User: The target is the molybdopterin synthase sulfur carrier subunit.

Target sequence (residues unprefixed): MSGTVNVKILFFAKAREIFGKSVDYLEVETPITHKNLLEIIVNHYSLNQLRNQIILSINQDFLEPGDQILTLKPGDELAVIPPLSGG

Starting antibody Fv (heavy H: and light L:, each numbered sequentially): VH: EVQLVESGGGLVQPGRSLRLSCAASGFTFSYTVDHWARQVPGKGLEWVSGINTILKLIEYADSVKGRFAMSRDNAKNSLYLEMNSLRTEDTALYYCAKLYIILEPEELIIYAVWGQGTTVTVSS VL: DIQMTQSPSSLSASVGDRVTITCRASQSIYKELSWYQQKPGKAPKLLINSASTLQSGVPPWFSGSGSGTDFTLTISSLQPEDFATYYCQQHDEVPWTFGQGTKVEIK

Predicted complex (target, then binder):
Amino acid sequence: MSGTVNVKILFFAKAREIFGKSVDYLEVETPITHKNLLEIIVNHYSLNQLRNQIILSINQDFLEPGDQILTLKPGDELAVIPPLSGG
Amino acid sequence: EVQLVESGGGLVQPGRSLRLSCAASGFTFSYTVDHWARQVPGKGLEWVSGINTILKLIEYADSVKGRFAMSRDNAKNSLYLEMNSLRTEDTALYYCAKLYIILEPEELIIYAVWGQGTTVTVSS
Amino acid sequence: DIQMTQSPSSLSASVGDRVTITCRASQSIYKELSWYQQKPGKAPKLLINSASTLQSGVPPWFSGSGSGTDFTLTISSLQPEDFATYYCQQHDEVPWTFGQGTKVEIK
């Protein structure tokens, strides 16, 4: 049975610059697929230009894009991370 | 402790091929961005290619696209650069690099590890 | 591709001098800029990421600033170990282009 949780979202680098803040809190349904979670974040925070480049992490665990199902818990920290640059 | 060691460079004639290797040790990160870069004598640094290990994207500089192929072997913890149809302007010191991040409470910290490079000379 | 133009291409300075190096991007790259130091015979060393974030172990007399298209690396009091070539690199979009470099030489 699905429900919602309030998660902390951290924005880094270009995502922080576009959003204008480093932190927000969002009610998110759970369970949820990685794909749907990314779409919610991109649309809610107007991060469309980064859509195919964003990497999400939950509690420092970097997530591969796809249909994996995520079970979010109260107090989970989501990080929105644009791609790393190269040297 | 993280270390990268390049190998496979040498002297080759134009039009020939070389395969560069980059052996990594000490890495425990699931997400890195892996790169090849080169430094041409008399010029600065040039990015050559990169792999994003989470997004599974491989990109190349226009100057090498279609001639170079970058790859990874996770079992050997190694990166490769297959260089075909080499030209004299490909003569350079070739570096591999791995970038990874640590998320601090308020900051994204990027760490970069570079090898010491392997020399490729393309000459008749 | 985003072109990165450094200025100056070289400079001569004495120990204790304040040194500034600028880097200009051909389009806005937000704060997605890194600074590297390279000494002869050595691999590049990352000094600063995201325009102003100093790497661990980098001396406090290095600082970075800027956003958009104009960025500055400042060495507030040049030390003997700081004579090197400095490169900026944008990390906003592929290909991740470097500036042409700035050589800081002893006067």

Every structure and binding effect discussed here is computed rather than measured.

The first design combines H:L99F, H:I101A and L:H91Y. H:Leu99 grazes Leu84 and Ser85, H:Ile101 lies against Phe62, Ile81 and Leu84, and L:His91 meets Ser85. Would predicted binding suffer?

Model: No, it would improve, and this design becomes the parent. H:Phe99 rests on Ser85 and Gly86, L:Tyr91 spans Leu84 to Gly86, and H:Ala101 keeps only Leu84. Larger rings may cradle the target's C-terminal tail better, though no single mutation can take the credit.

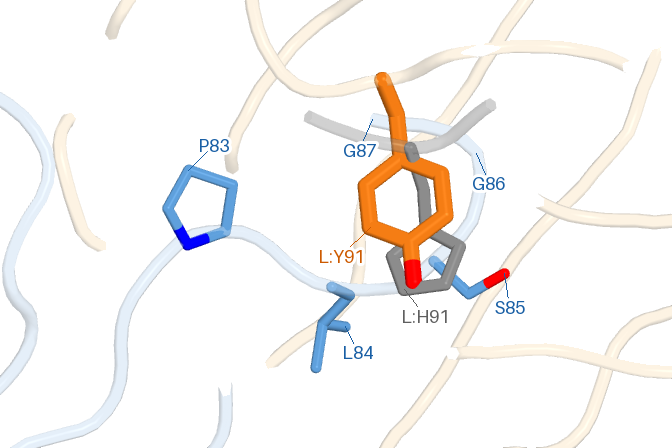
L:H91Y beside Pro83 to Gly87, with the old side chain gray, the new one orange and the target blue. Only one of the repeated predictions is pictured each time, with dashes for its possible hydrogen bonds; the description keeps to bonds found in a majority of the models.

User: H:Tyr111, in CDR-H3, makes no lasting target contact. Is H:Y111G predicted to be affinity-enhancing, affinity-reducing or affinity-neutral?

Model: Affinity-enhancing in the model, so it joins the parent. Glycine makes no steady contact either, so the contacts don't explain the gain. It may let the loop settle differently.

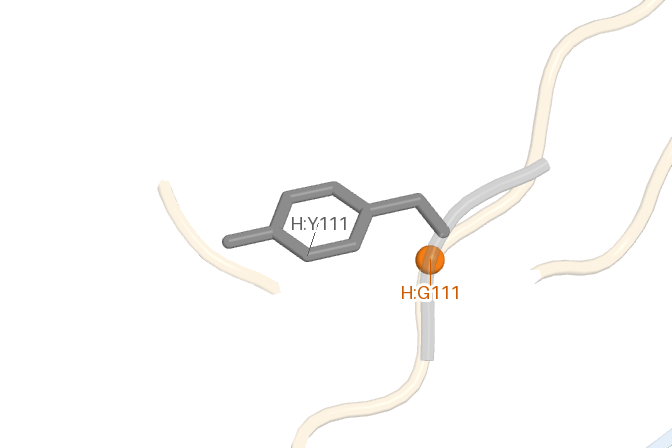
The site of H:Y111G, with no target residue close enough to draw.

User: Next come H:L55D, H:L103Y and H:L108Q. H:Leu55 touches Gln53, Ile55 and Pro65, H:Leu103 touches Phe12, Gln60 and Phe62, and H:Leu108 touches Phe12. Is this likely to be stickier?

Model: No, likely far less sticky, and the parent stays. No reliable pose emerges, so the new contacts are unknown. Putting charged, polar or bulkier groups against a largely hydrophobic surface probably disrupts the fit.

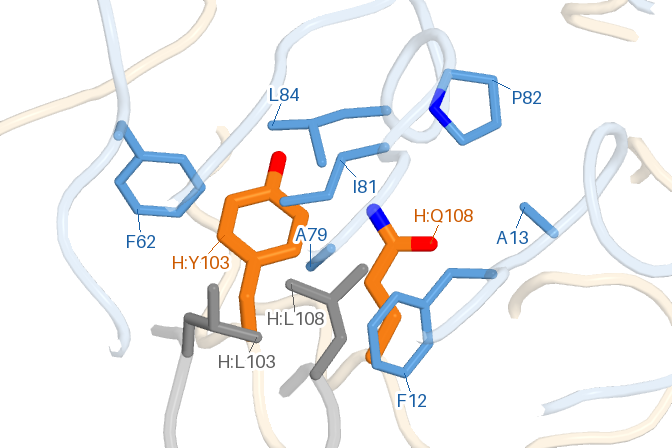
H:L103Y and H:L108Q laid onto the parent's pose, near Phe12, Phe62 and Ile81.

User: Consider H:F99S, H:P105A and H:E106D. H:Phe99 contacts Ser85 and H:Pro105 contacts Gln60. H:Glu106 forms a salt bridge with Lys8, leans on Leu10 and makes a backbone hydrogen bond to the like-charged Glu77. Is this a predicted improvement or regression?

Model: Neither; it is modelled on par, so the parent is kept. H:Ser99 touches Leu84 and hydrogen-bonds to the Ser85 backbone, H:Ala105 loses Gln60, and H:Asp106 only brushes Leu10 and Phe12. Either the loop tip's contacts matter little or gains elsewhere offset their loss.

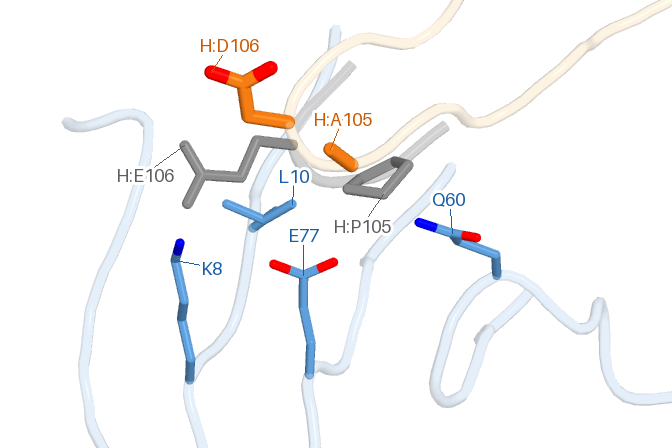
H:E106D and H:P105A near Lys8, Leu10, Gln60 and Glu77.

User: L:Tyr91 lies along Leu84, Ser85 and Gly86. Does L:Y91F bind better in the model?

Model: No, predicted binding stays about the same, and tyrosine remains. Phenylalanine keeps Leu84 and Ser85 but lets go of Gly86, suggesting that the hydroxyl adds little.

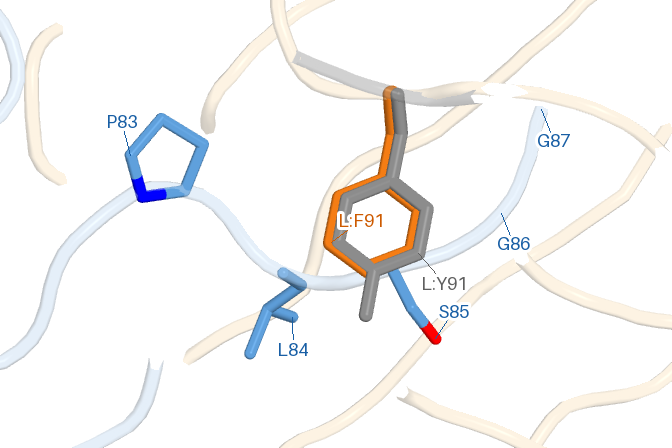
L:Y91F alongside Pro83 to Gly87.

User: H:Leu55, in CDR-H2, sits against Gln53, Ile55 and Pro65. Is predicted binding diminished with H:L55A?

Model: Yes, it is computed to fall, so leucine stays. Alanine scarcely reaches Ile55 and Pro65, and neighbouring H:Ile54 loses Glu64. This patch seems to need a hydrophobic side chain long enough to cover it.

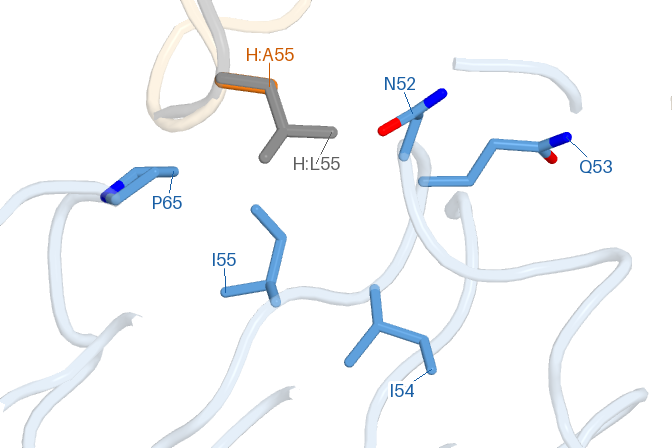
H:L55A near the target's Gln53, Ile55 and Pro65.

User: L:Lys31, in CDR-L1, rests against Glu17. If L:K31H were made, would modelled binding suffer?

Model: No, it would be expected to hold steady, and the parent is unchanged. Histidine keeps the contact and adds a hydrogen bond to Glu17. Such a bond may gain little if it merely replaces one to water.

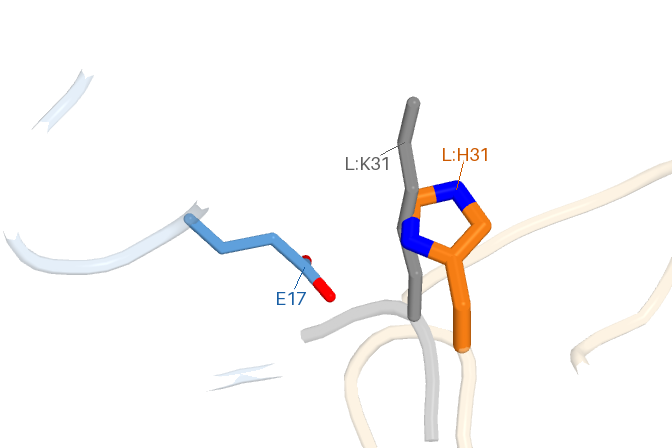
L:K31H next to Glu17.

User: How would the prediction categorise L:K31R with L:Y91L? The lysine touches Glu17, and the tyrosine covers Leu84 to Gly86.

Model: As affinity-neutral, so neither is carried forward. L:Arg31 still meets Glu17, while L:Leu91 holds only Gly86. L:Glu32 trades its Lys14 contact for a hydrogen bond to Ser85. Both mutated positions appear fairly tolerant.

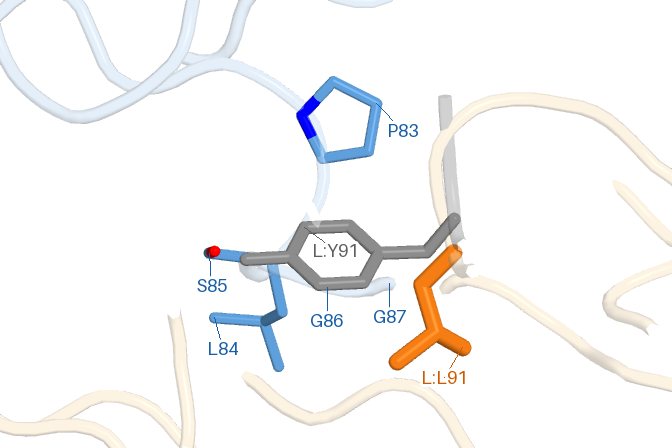
L:Y91L beside Pro83 to Gly87.

User: H:Asn52, in CDR-H2, only skims Ile55 and Gly87. Is H:N52T likely to make the antibody stickier?

Model: No, likely less sticky, and it is dropped. Threonine retains just a faint contact with Ile55. Its shorter, branched side chain may suit the space beside the tail poorly, though such light contacts explain little.

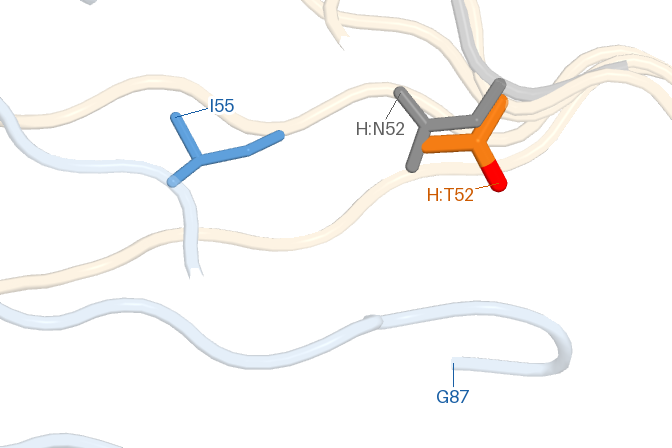
H:N52T with Ile55 and Gly87.

User: Now take H:N52D with H:L57R. H:Asn52 skims Ile55 and Gly87, and H:Leu57 grazes the target's Asn52. Is that a modelled improvement or regression?

Model: A predicted improvement, and it becomes the parent. H:Asp52 nestles against Ser85 and hydrogen-bonds to it, while H:Arg57 bonds to Ser85 and the Gly86 backbone. H:Tyr31 gains a bond to the Leu84 backbone, and H:Leu55 shifts from Gln53 and Pro65 to Pro83. Polar partners probably help pin the tail, whose serine and glycines offer mostly hydroxyl and backbone groups.

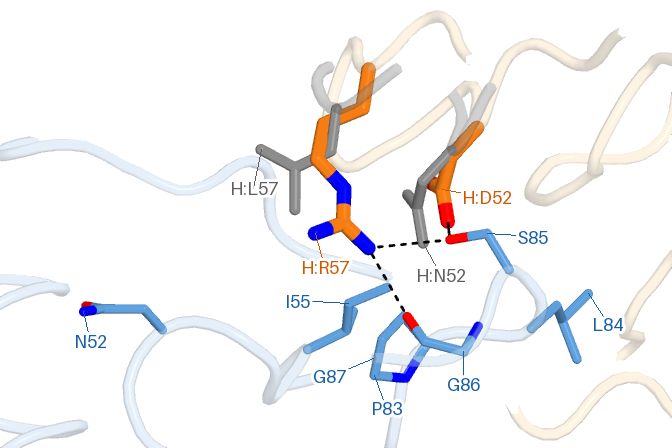
H:N52D and H:L57R near the target's Asn52, Ile55 and Pro83 to Gly87.

User: In CDR-H3, H:Glu104 lightly touches Gln60 and Glu77, H:Leu108 meets Phe12, and H:Ile110 meets Leu84. Do H:E104W, H:L108Y and H:I110V raise predicted binding?

Model: No, the design is predicted to bind worse, so the parent stands. H:Trp104 just brushes Gln60, H:Tyr108 reaches Phe12 and Ile81, and H:Val110 keeps Leu84. The contacts don't account for the decline, though the added bulk might strain the loop.

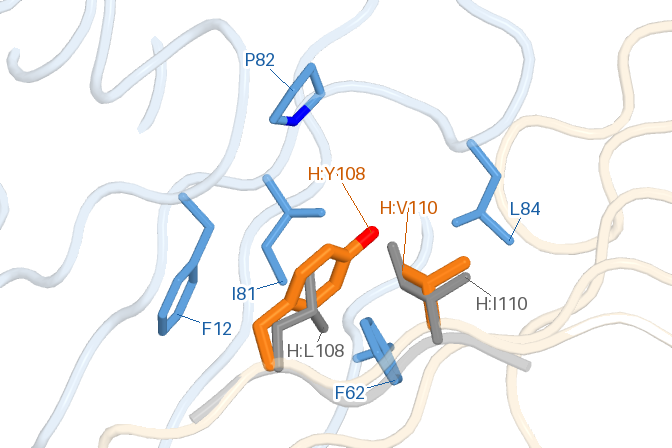
H:L108Y and H:I110V near Phe12, Phe62, Ile81 and Leu84.

User: H:Leu108 contacts Phe12, and L:Glu32 sits at the fringe of Ala13 and Lys14. Is computed binding diminished by H:L108F with L:E32R?

Model: Yes, diminished in the prediction, and both are discarded. H:Phe108 spreads over Phe12, Phe62 and Ile81, but L:Arg32 puts a positive charge near Lys14, and the salt bridge from L:Asp92 to Lys14 disappears. Repulsion is a plausible cause, though the ring at H:108 may also contribute.

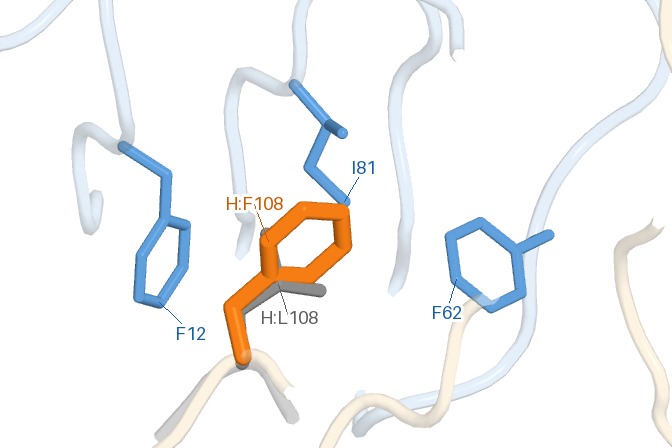
H:L108F among Phe12, Phe62 and Ile81.

User: H:Tyr31, in CDR-H1, lies against Ile55, Phe62 and Leu84 and hydrogen-bonds to the Leu84 backbone. H:Arg57 bonds to Ser85 and Gly86. With H:Y31Q and H:R57M, would predicted binding suffer?

Model: Yes, it is expected to suffer greatly, so the parent is retained. H:Gln31 keeps Ile55 and Phe62 but loses Leu84, and H:Met57 merely grazes the target's Asn52. H:Asp52 also releases Ser85. The tail seems to lose several supports at once.

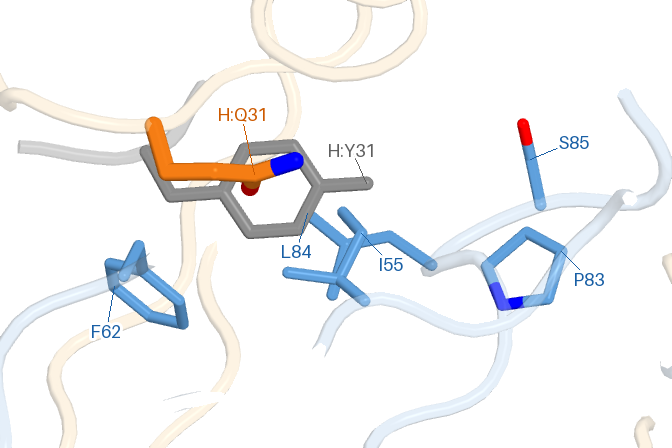
H:Y31Q near Ile55, Phe62, Leu84 and Ser85.

User: H:Ser30 brushes Phe62, and H:Phe99 now rests on Leu84. Which predicted category fits H:S30N with H:F99Y?

Model: Affinity-reducing, by the model, so the parent stays. H:Asn30 still only brushes Phe62, while H:Tyr99 eases away from Leu84, and H:Arg57 loses its bonds to the tail. The extra hydroxyl may displace the tail, although neither mutation is isolated.

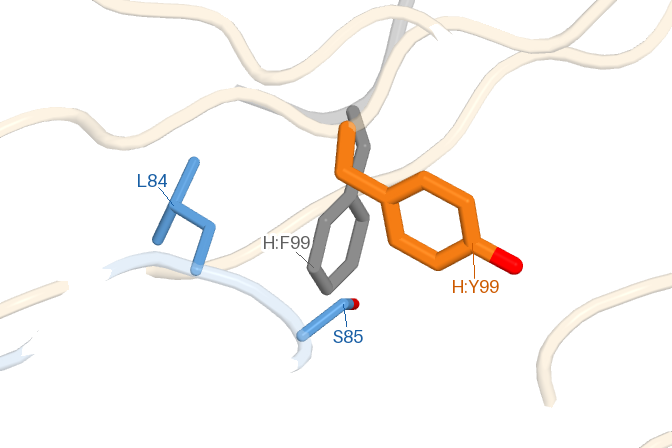
H:F99Y beside Leu84 and Ser85.

User: What about H:Y31L with L:Y91S? H:Tyr31 touches Ile55, Phe62 and Leu84 and bonds to the Leu84 backbone, while L:Tyr91 now only skims Leu84 to Gly86. Is it likely to be stickier?

Model: No, likely much less sticky, and neither is kept. H:Leu31 touches the same residues but cannot make the hydrogen bond, L:Ser91 meets Ser85, and H:Asp52 loses Ser85. Both designs that replace H:Tyr31 fare very poorly, suggesting its ring and hydroxyl matter, though each carries another mutation.

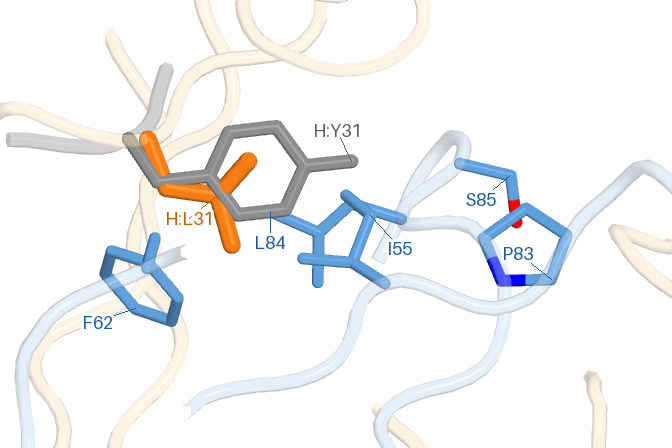
H:Y31L near Ile55, Phe62, Leu84 and Ser85.

User: H:Arg57 bonds to Ser85 and Gly86, and L:Tyr91 lightly touches the tail. Is H:R57S with L:Y91H a predicted improvement or regression?

Model: Neither; it is computed to perform on par, leaving the parent in place. H:Ser57 has no steady contact, L:His91 skims the tail as tyrosine did, and L:Val94 picks up Ser85. The arginine's bonds thus look dispensable, hinting that H:Asp52 matters more in that pair.

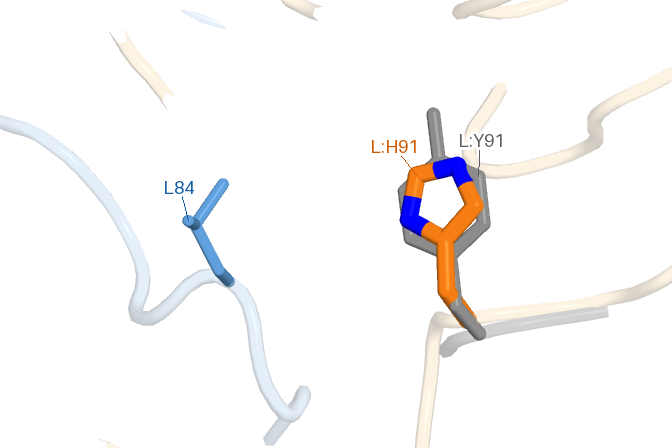
L:Y91H next to Leu84.

User: H:Val33 sits against Leu84 and Ser85, and L:Tyr91 skims Leu84 to Gly86. Do H:V33I and L:Y91G give better modelled binding?

Model: No, predicted binding is worse, and the parent holds. H:Ile33 shifts to Pro83 and Leu84, and L:Gly91 is left with faint contacts to Ser85 and Gly86. H:Tyr31 and H:Asp52 both lose their hydrogen bonds to the tail. Crowding on one side or a cavity on the other could have moved it.

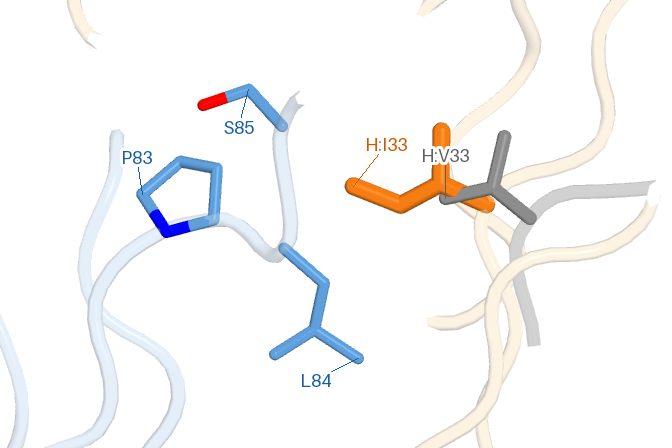
H:V33I beside Pro83, Leu84 and Ser85.

User: L:Tyr30, in CDR-L1, lies against Lys14 and Glu17. Is expected binding diminished with L:Y30G?

Model: Yes, it drops in the model, so tyrosine stays. Glycine loses Lys14 and hardly reaches Glu17. The ring probably supplies a broad surface for the aliphatic stems of these helix residues.

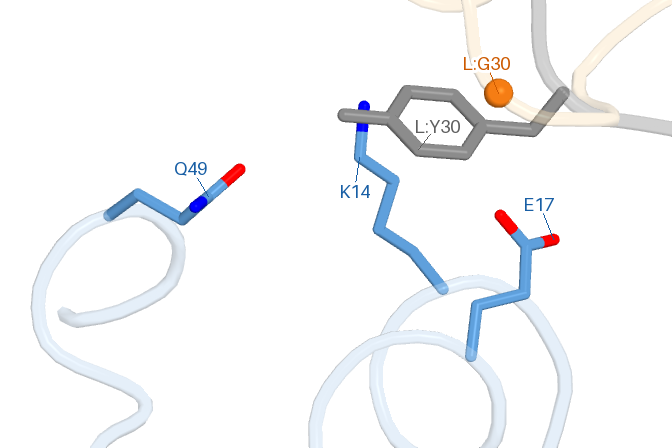
L:Y30G near Lys14, Glu17 and Gln49.

User: Which design is best overall?

Model: The current parent, carrying H:N52D, H:L57R, H:L99F, H:I101A, H:Y111G and L:H91Y. It is predicted to bind far better than the starting antibody, with a confidently modelled interface.

Its sequence: VH: EVQLVESGGGLVQPGRSLRLSCAASGFTFSYTVDHWARQVPGKGLEWVSGIDTILKRIEYADSVKGRFAMSRDNAKNSLYLEMNSLRTEDTALYYCAKFYAILEPEELIIGAVWGQGTTVTVSS VL: DIQMTQSPSSLSASVGDRVTITCRASQSIYKELSWYQQKPGKAPKLLINSASTLQSGVPPWFSGSGSGTDFTLTISSLQPEDFATYYCQQYDEVPWTFGQGTKVEIK

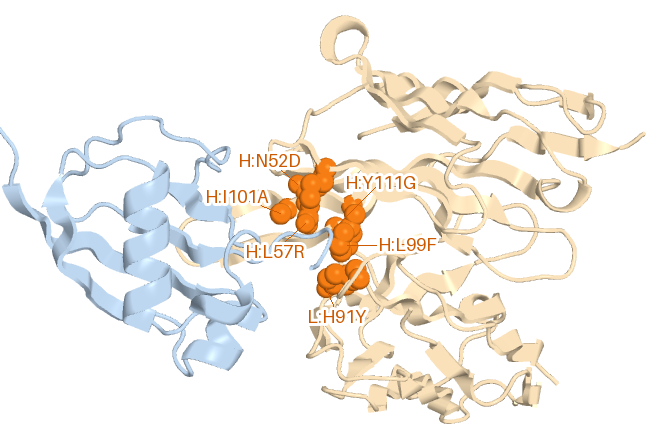
The whole final complex, with the target pale blue, the antibody pale orange and side chains that differ from the start as orange spheres.

User: What does this target want from a binder?

Model: The predictions favor a snug, partly polar grip on the tail from Leu84 to Gly87. H:Val33, H:Phe99, H:Ala101 and H:Ile110 surround Leu84, H:Tyr31 bonds to its backbone, and H:Asp52 and L:Trp96 engage Ser85. Tyrosine at H:31 and aspartate at H:52 look especially worth keeping, although that evidence comes from combined mutations.

On the hydrophobic face formed by Phe12, Ile55 and Phe62, they favor leucines at H:55, H:103 and H:108. Near Lys14 they favor the ring of L:Tyr30 and the negative charge of L:Asp92. Glycine is preferred to tyrosine at H:111, away from the contacts. H:57, L:31 and the CDR-H3 tip look more tolerant, and L:91 accepts several medium or large side chains.

The predictions argue against shrinking H:Leu55 or L:Tyr30 and against threonine at H:52. Less certainly, they disfavor polar groups on the hydrophobic face, positive charge beside Lys14, aromatic rings at H:108 and very small residues at L:91.